A lone arginine stands among the acidic side chains at one site on a cupin from Actinomycetes, the target of this 71-residue helical minibinder. All structures and changes in binding were computed, not measured.

Target sequence: MQDIKRVRVVVTGDRDGRSYISSDAPALGALVQPGRPTALTDVWHVAGVPADPTDSGEPPTDRPFTLAPPASGIVFRVVQFDPVSADEIAAMDGREIFAAMNASADHVGGETSPFMHRTRSLDFGLVLEGSLTMLLDDDVTEVSAGDIIIQRATSHAWENRGSQRALVAFVLVSAM

Starting binder: MSERAERYFRGMKKIIKKKEGDEEVAKNMYHMMIIDLKNMGQSEEDILELIKEYYKEDPEAYEYLVELLEQ

Co-folded model of the target and the binder:
Amino acid sequence: MQDIKRVRVVVTGDRDGRSYISSDAPALGALVQPGRPTALTDVWHVAGVPADPTDSGEPPTDRPFTLAPPASGIVFRVVQFDPVSADEIAAMDGREIFAAMNASADHVGGETSPFMHRTRSLDFGLVLEGSLTMLLDDDVTEVSAGDIIIQRATSHAWENRGSQRALVAFVLVSAM
Amino acid sequence: MSERAERYFRGMKKIIKKKEGDEEVAKNMYHMMIIDLKNMGQSEEDILELIKEYYKEDPEAYEYLVELLEQ
């Protein structure tokens, strides 16, 4: 896997009614998928909606990673997808990959991609860098830097079939 | 031939067309397209019909796809 891009995160706060920068640092940590060159870096968690902006949204470090957002909440996540070949994908184990994210229940798998999955969330994606193939049950397309994805709790897979890394910012909103 | 497989094939053709300037990426995507169609349960005959229909005016891609299919 290529080096993980550490995005700069600037967090604001309120101190006696005045705004200030409460944190300005690279996002740290990542779940690196076993045997797949993909890394998930959580940036902020919102425990529930309507959100309390005074709560810390720092991703928890005392619990295992989870793919789905908090119940009734939101996760903001940046995912790095490095390129993969057909031979490399054939050697990957989608069940193991999704189990490592505590997401076995979200894993669909199937004929087109071992990474097909579905979460009960409305997802907003913004491609920050590179290009990425989105595979659906009935369609396939490519998204590139500047493109927006709205994933409406449908089965999908992401594969970087290109030659350069892709970075995508995702906001996952817990859904019914 | 299933409608699902044909939609997938058309989608990948559009993607690969954008990669004409990168031969290695295009070849990898052709390879993945053939594998995915087989995994969807398409017969070699059905895949060949898709190749004939959509790549008849691109002899280089046509020949390469047939070569991949016969592996």
């Amino acid at each position: 896997m290529q080096d993980i891009k550490r995005v700069r995160v600037v967090v604001t706060g309120d101190r006696d009614g005045r705004s200030y920068i409460s944190s300005d640092a690279p996002a740290l940590g990542a779940l690196v998928q076993p045997g797949r060159p993909t890394a998930l870096t959580d940036v902020w968690h919102v425990a529930g909606v309507p959100a309390d902006p005074t709560d810390s949204g720092e991703p928890p470090t005392d619990r295992p990673f989870t793919l789905a957002p908090p119940a009734s909440g939101i996760v903001f996540r940046v995912v790095q997808f490095d390129p993969v070949s057909a031979d490399e994908i054939a050697a990957m184990d989608g069940r193991e990959i999704f189990a490592a994210m505590n997401a076995s229940a979200d894993h669909v798998g199937g004929e087109t991609s071992p990474f097909m999955h579905r979460t009960r969330s409305l997802d907003f994606g913004l491609v920050l860098e590179g290009s990425l193939t989105m595979l659906l049950d009935d369609d396939v397309t490519e998204v590139s830097a500047g493109d927006i994805i709205i994933q409406r709790a449908t089965s999908h897979a992401w594969e970087n079939r290109g030659s350069q890394r892709a970075l995508v910012a995702f906001v996952l909103v817990s859904a019914m | 031939m299933s409608e699902r497989a044909e939609r997938y094939f058309r989608g990948m053709k559009k993607i690969i067309k954008k990669k004409e300037g990168d031969e290695e990426v295009a070849k990898n995507m052709y390879h993945m397209m053939i594998i995915d169609l087989k995994n969807m349960g398409q017969s070699e005959e059905d895949i060949l019909e898709l190749i004939k229909e959509y790549y008849k005016e691109d002899p280089e891609a046509y020949e390469y796809l047939v070569e991949l299919l016969e592996q």

The binder's first helix lay along the target's D137 to E142, and its second faced the target's A86 and R161. Each step altered the working design, the best one so far.

## Step 1: Position 29

For M to Y at position 29, the predicted change in binding was a large decrease. The methionine, in helix 2, had packed against the target's R161. The variant had no reliable pose, leaving the cause uncertain, and was dropped.

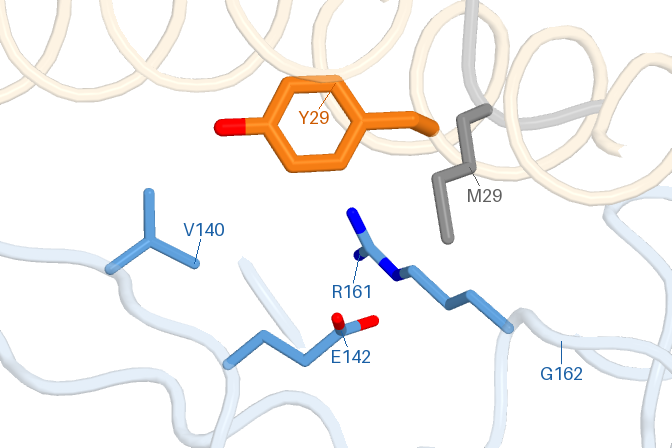
M to Y at 29, overlaid on the earlier pose near E142 and R161, with the old side chain gray, the new orange and target residues blue. These views use one predicted model apiece and draw its polar contacts as dashes; the text follows the consensus of the predictions, so the two can differ.

## Step 2: Position 8

With Y to H at position 8, predicted affinity rose. The smaller ring still rested on the target's V140 but gave up tyrosine's hydrogen bond to R161, and the binder's M32 lost touch with the target's S85. These losses did not explain the gain. H8 entered the working design.

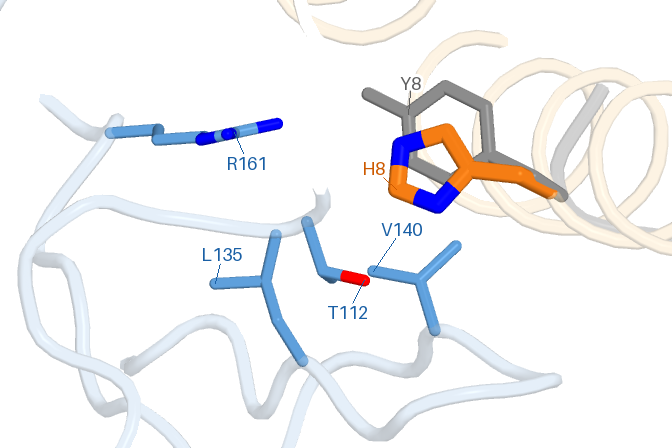
Y to H at 8, with the target's V140 and R161.

## Step 3: Positions 28 and 29

N to I at position 28 with M to Y at position 29 computed as a downgrade. This time tyrosine was accommodated, hydrogen-bonding to the target's E142 and G162. Isoleucine, however, could not reproduce asparagine's hydrogen bond to the target's A86 backbone, and the binder's V25 and H31 lost their packing, perhaps outweighing the new bonds. Neither substitution was kept.

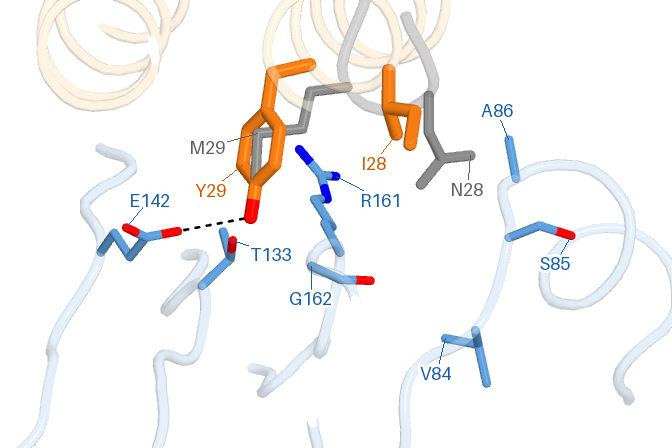
N to I at 28 and M to Y at 29, with the target's A86, E142, R161 and G162.

## Step 4: Position 19

K to I at position 19 brought a predicted decrease in binding. The lysine, in helix 1, had formed a salt bridge with the target's E142. Isoleucine held no lasting contact, suggesting that this glutamate needed a polar partner. The lysine stayed.

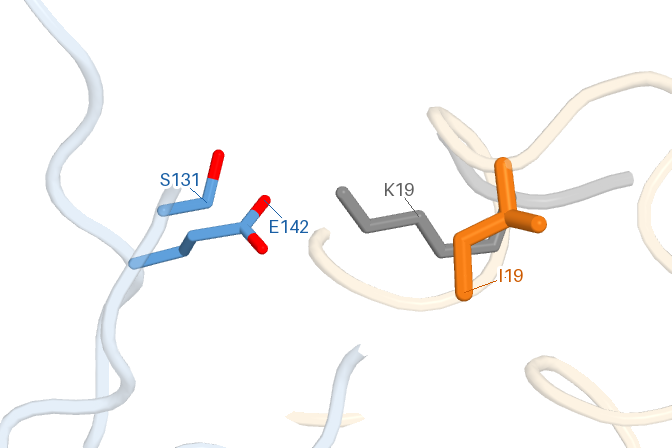
K to I at 19, with the target's S131 and E142.

## Step 5: Positions 15 and 39

With I to R at position 15 and N to Y at position 39, modelled affinity fell sharply. I15 had packed along the target's strand from V140 to E142, while N39 only grazed E111. A long, charged side chain may have fitted the strand poorly, but no dependable pose emerged to separate the two effects. Both were discarded.

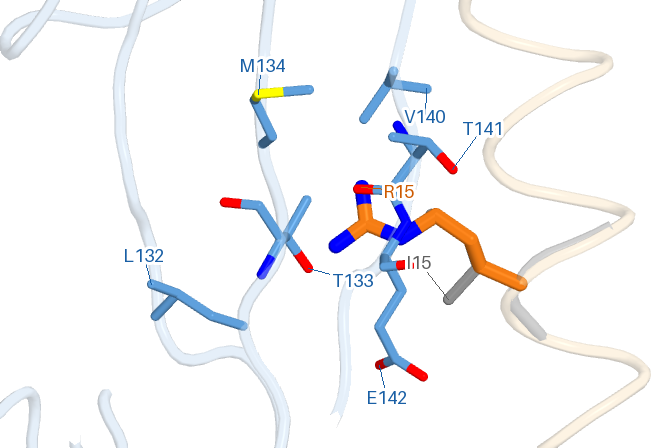
I to R at 15, overlaid on the earlier pose beside the target's V140, T141 and E142.

## Step 6: Positions 4 and 19

R to Q at position 4 with K to R at position 19 looked about even in the calculation. R4 had made a salt bridge with the target's E111 and hydrogen bonds to T112 and the D137 backbone, whereas glutamine merely leaned on D138. R19 preserved the bridge to E142. Either R4's bonds were worth little or R19 compensated. The working design stood.

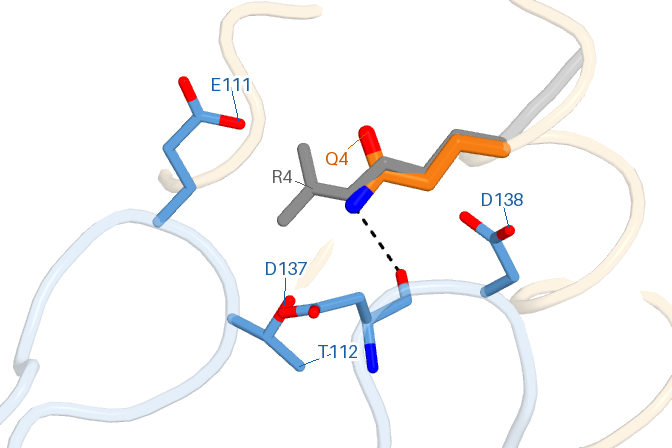
R to Q at 4, with the target's E111, T112, D137 and D138.

## Step 7: Positions 11 and 15

For G to L at position 11 and I to T at position 15, the prediction was a large loss of binding. G11 had just brushed the target's V140, and I15 had packed on it. Leucine may have crowded this spot, or threonine supplied too little nonpolar surface, but the pose was too uncertain to tell. The pair was rejected.

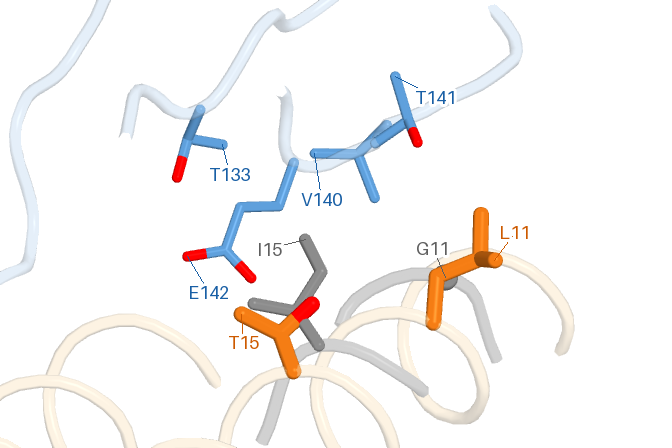
G to L at 11 and I to T at 15, with the target's V140, T141 and E142.

## Step 8: Positions 35 and 39

With I to D at position 35 and N to S at position 39, predicted affinity dropped steeply. I35 had rested on the target's A86, whose methyl group offers nothing to a carboxylate, and N39 had scarcely reached E111. The aspartate was the likelier cause, though no trustworthy pose was found. Neither was retained.

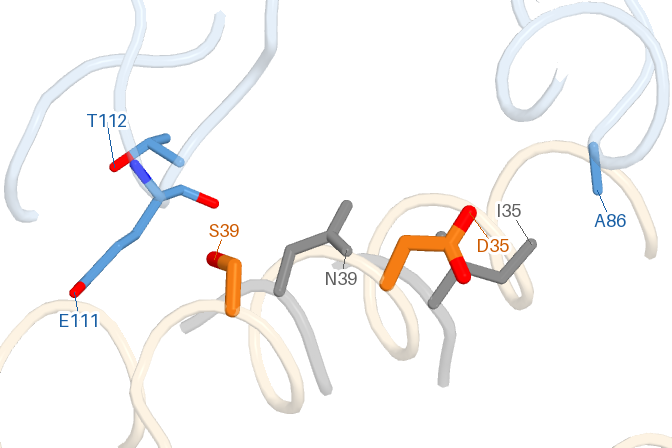
I to D at 35 and N to S at 39, overlaid on the earlier pose near the target's A86 and E111.

## Step 9: Position 7

R to K at position 7 computed as roughly neutral. Lysine lost arginine's hydrogen bond to the target's D138 backbone but kept the salt bridge with D139, which suggested that the charge mattered more. R7 remained.

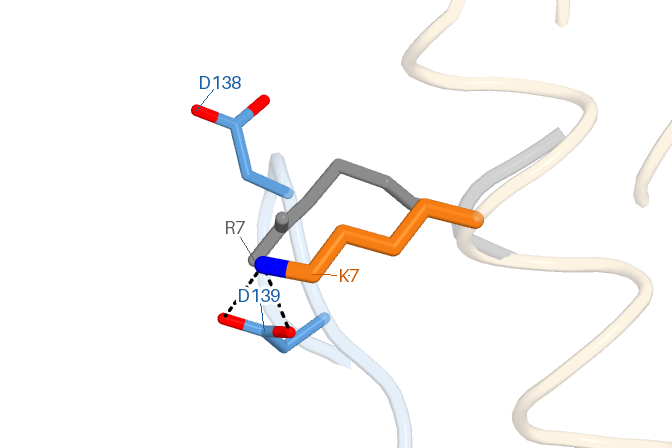
R to K at 7, with the target's D138 and D139.

## Step 10: Positions 35 and 36

I to E at position 35 with D to E at position 36 gave a large predicted decrease in binding. E35 lost isoleucine's contact with the target's A86. E36 still bridged to R161, but its longer side chain approached the target's E159, probably causing repulsion. New packing of the binder's N28 and M32 on the target's S85 did not offset this, and both substitutions were dropped.

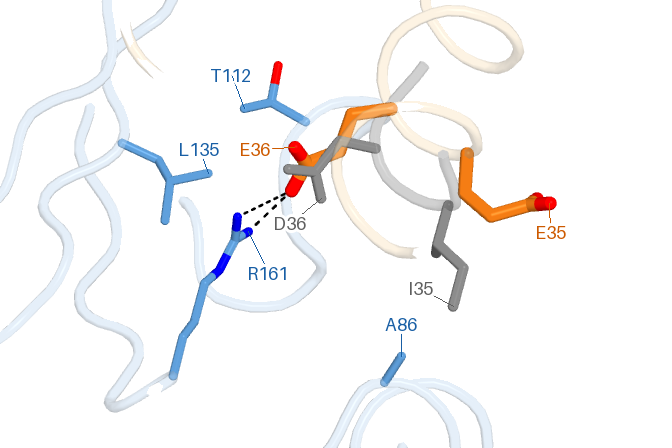
I to E at 35 and D to E at 36, with the target's A86 and R161.

## Step 11: Position 7

With R to F at position 7, modelled affinity fell markedly. The ring only grazed the target's D138, and both the backbone hydrogen bond and the bridge to D139 vanished. Since lysine had been tolerated, the missing positive charge was the probable cause. The arginine was kept.

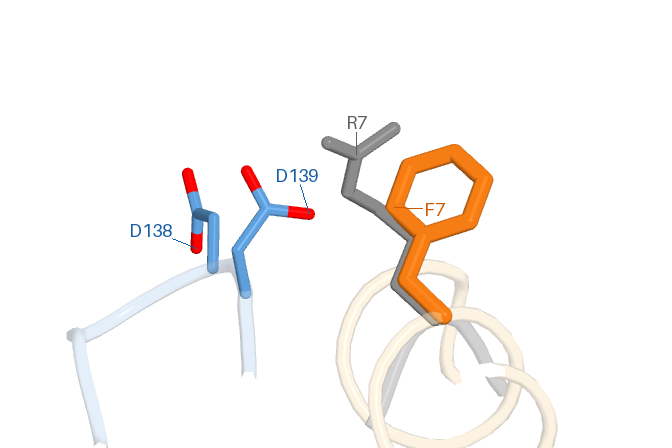
R to F at 7, with the target's D138 and D139.

## Step 12: Positions 4 and 7

R to I at position 4 with R to Y at position 7 computed as a severe downgrade. No credible pose remained. Both arginines had engaged the target's acidic loops, at E111 and D137 to D139, and the uncharged replacements could form no salt bridges. Step 11 suggested that position 7 alone might account for this. The variant was set aside.

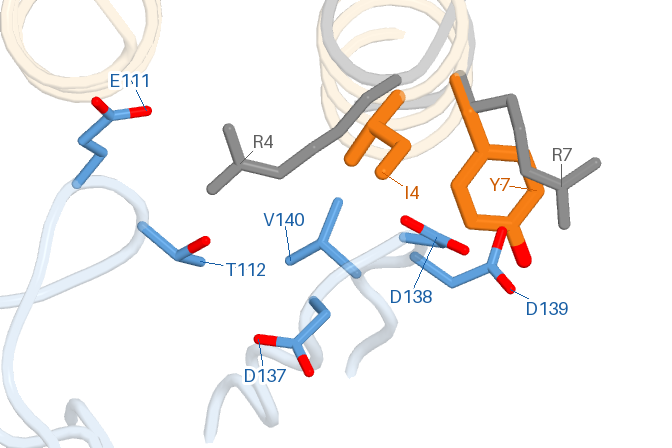
R to I at 4 and R to Y at 7, overlaid on the earlier pose near the target's E111, D138 and D139.

## Step 13: Positions 35 and 36

For I to F at position 35 and D to P at position 36, predicted binding showed little change. F35 left the target's A86, and proline, usually awkward in a helix, traded the R161 salt bridge for packing on T112. The binder's M32 also lost contacts, but its N28 gained some with the target's S85 and R161, possibly compensating. Neither substitution was adopted.

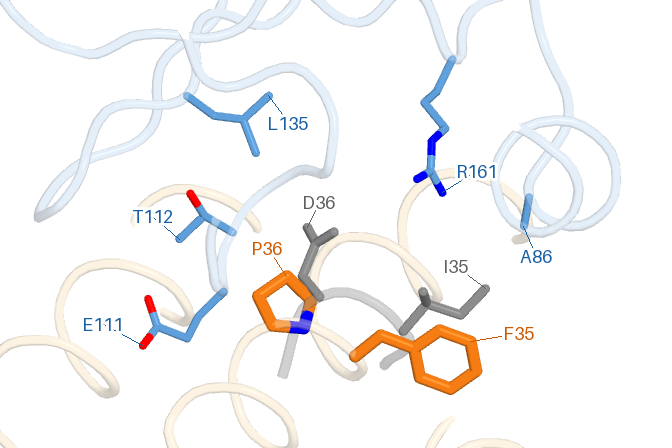
I to F at 35 and D to P at 36, with the target's A86, T112 and R161.

## Step 14: Positions 25 and 32

With V to A at position 25 and M to A at position 32, predicted affinity increased. A25 kept the target's G162 but released S163, and A32 kept R161 but released A86 and I89. Meanwhile the binder's D22 gained a hydrogen bond to the target's S163, and its N28 packed on S85. The smaller side chains may have let helix 2 settle better. Both joined the working design, their contributions unseparated.

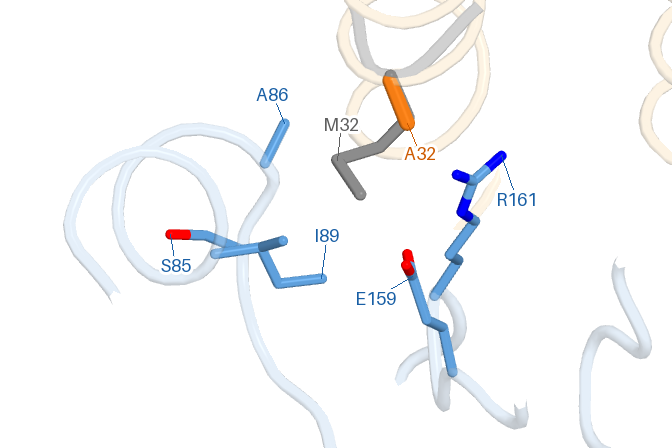
M to A at 32, with the target's A86, I89 and R161.

## Step 15: Positions 11 and 19

G to A at position 11 with K to H at position 19 computed as an upgrade. Alanine, like glycine, only skimmed the target's V140, but may have steadied helix 1. Histidine replaced the salt bridge to the target's E142 with a hydrogen bond and packing, while the binder's I15 lost contact with V140. Neither substitution could be credited alone, and both were kept.

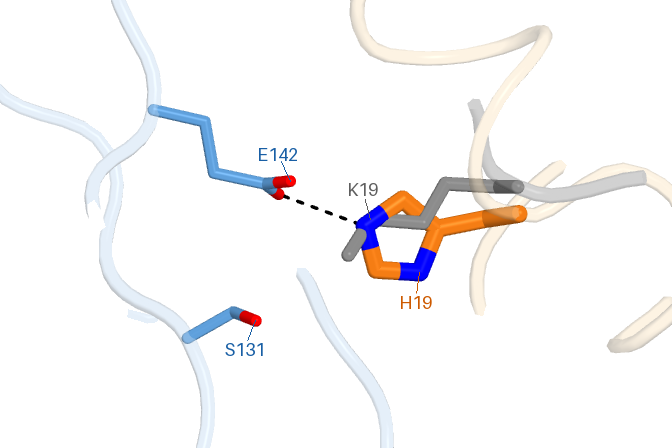
K to H at 19, with the target's S131 and E142.

## What the target favored

The best design carried H8, A11, H19, A25 and A32. It had a confidently modelled interface and was predicted to bind far better than the starting binder.

Final binder: MSERAERHFRAMKKIIKKHEGDEEAAKNMYHAMIIDLKNMGQSEEDILELIKEYYKEDPEAYEYLVELLEQ

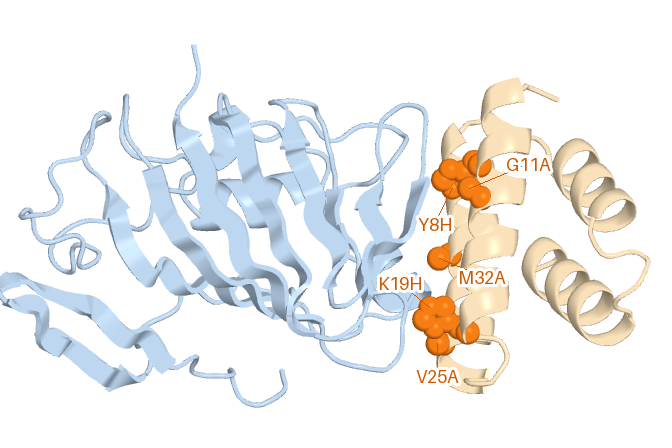
The final complex, with the target pale blue, the binder pale orange and side chains differing from the start as orange spheres.

On helix 1, the predictions favored a positive charge at position 7 for the target's D139, and a polar partner at 19 for E142. Between them, the binder's H8, M12 and I15 covered the target's V140 to E142, with a small residue at 11. R4 added polar contacts but appeared more replaceable than R7.

On helix 2, they favored alanines at 25 and 32 together, an asparagine at 28 to hydrogen-bond with the target's backbone, and a nonpolar residue at 35 beside A86. The binder's M29 and D36 met the target's R161, although that salt bridge could be traded away.

The predictions disfavored aromatic residues at 7, isoleucine at 19 and tyrosine at 29. On the weaker evidence of paired substitutions, they also argued against acids at 35, a longer acid at 36, bulk at 11 and polar replacements at 15.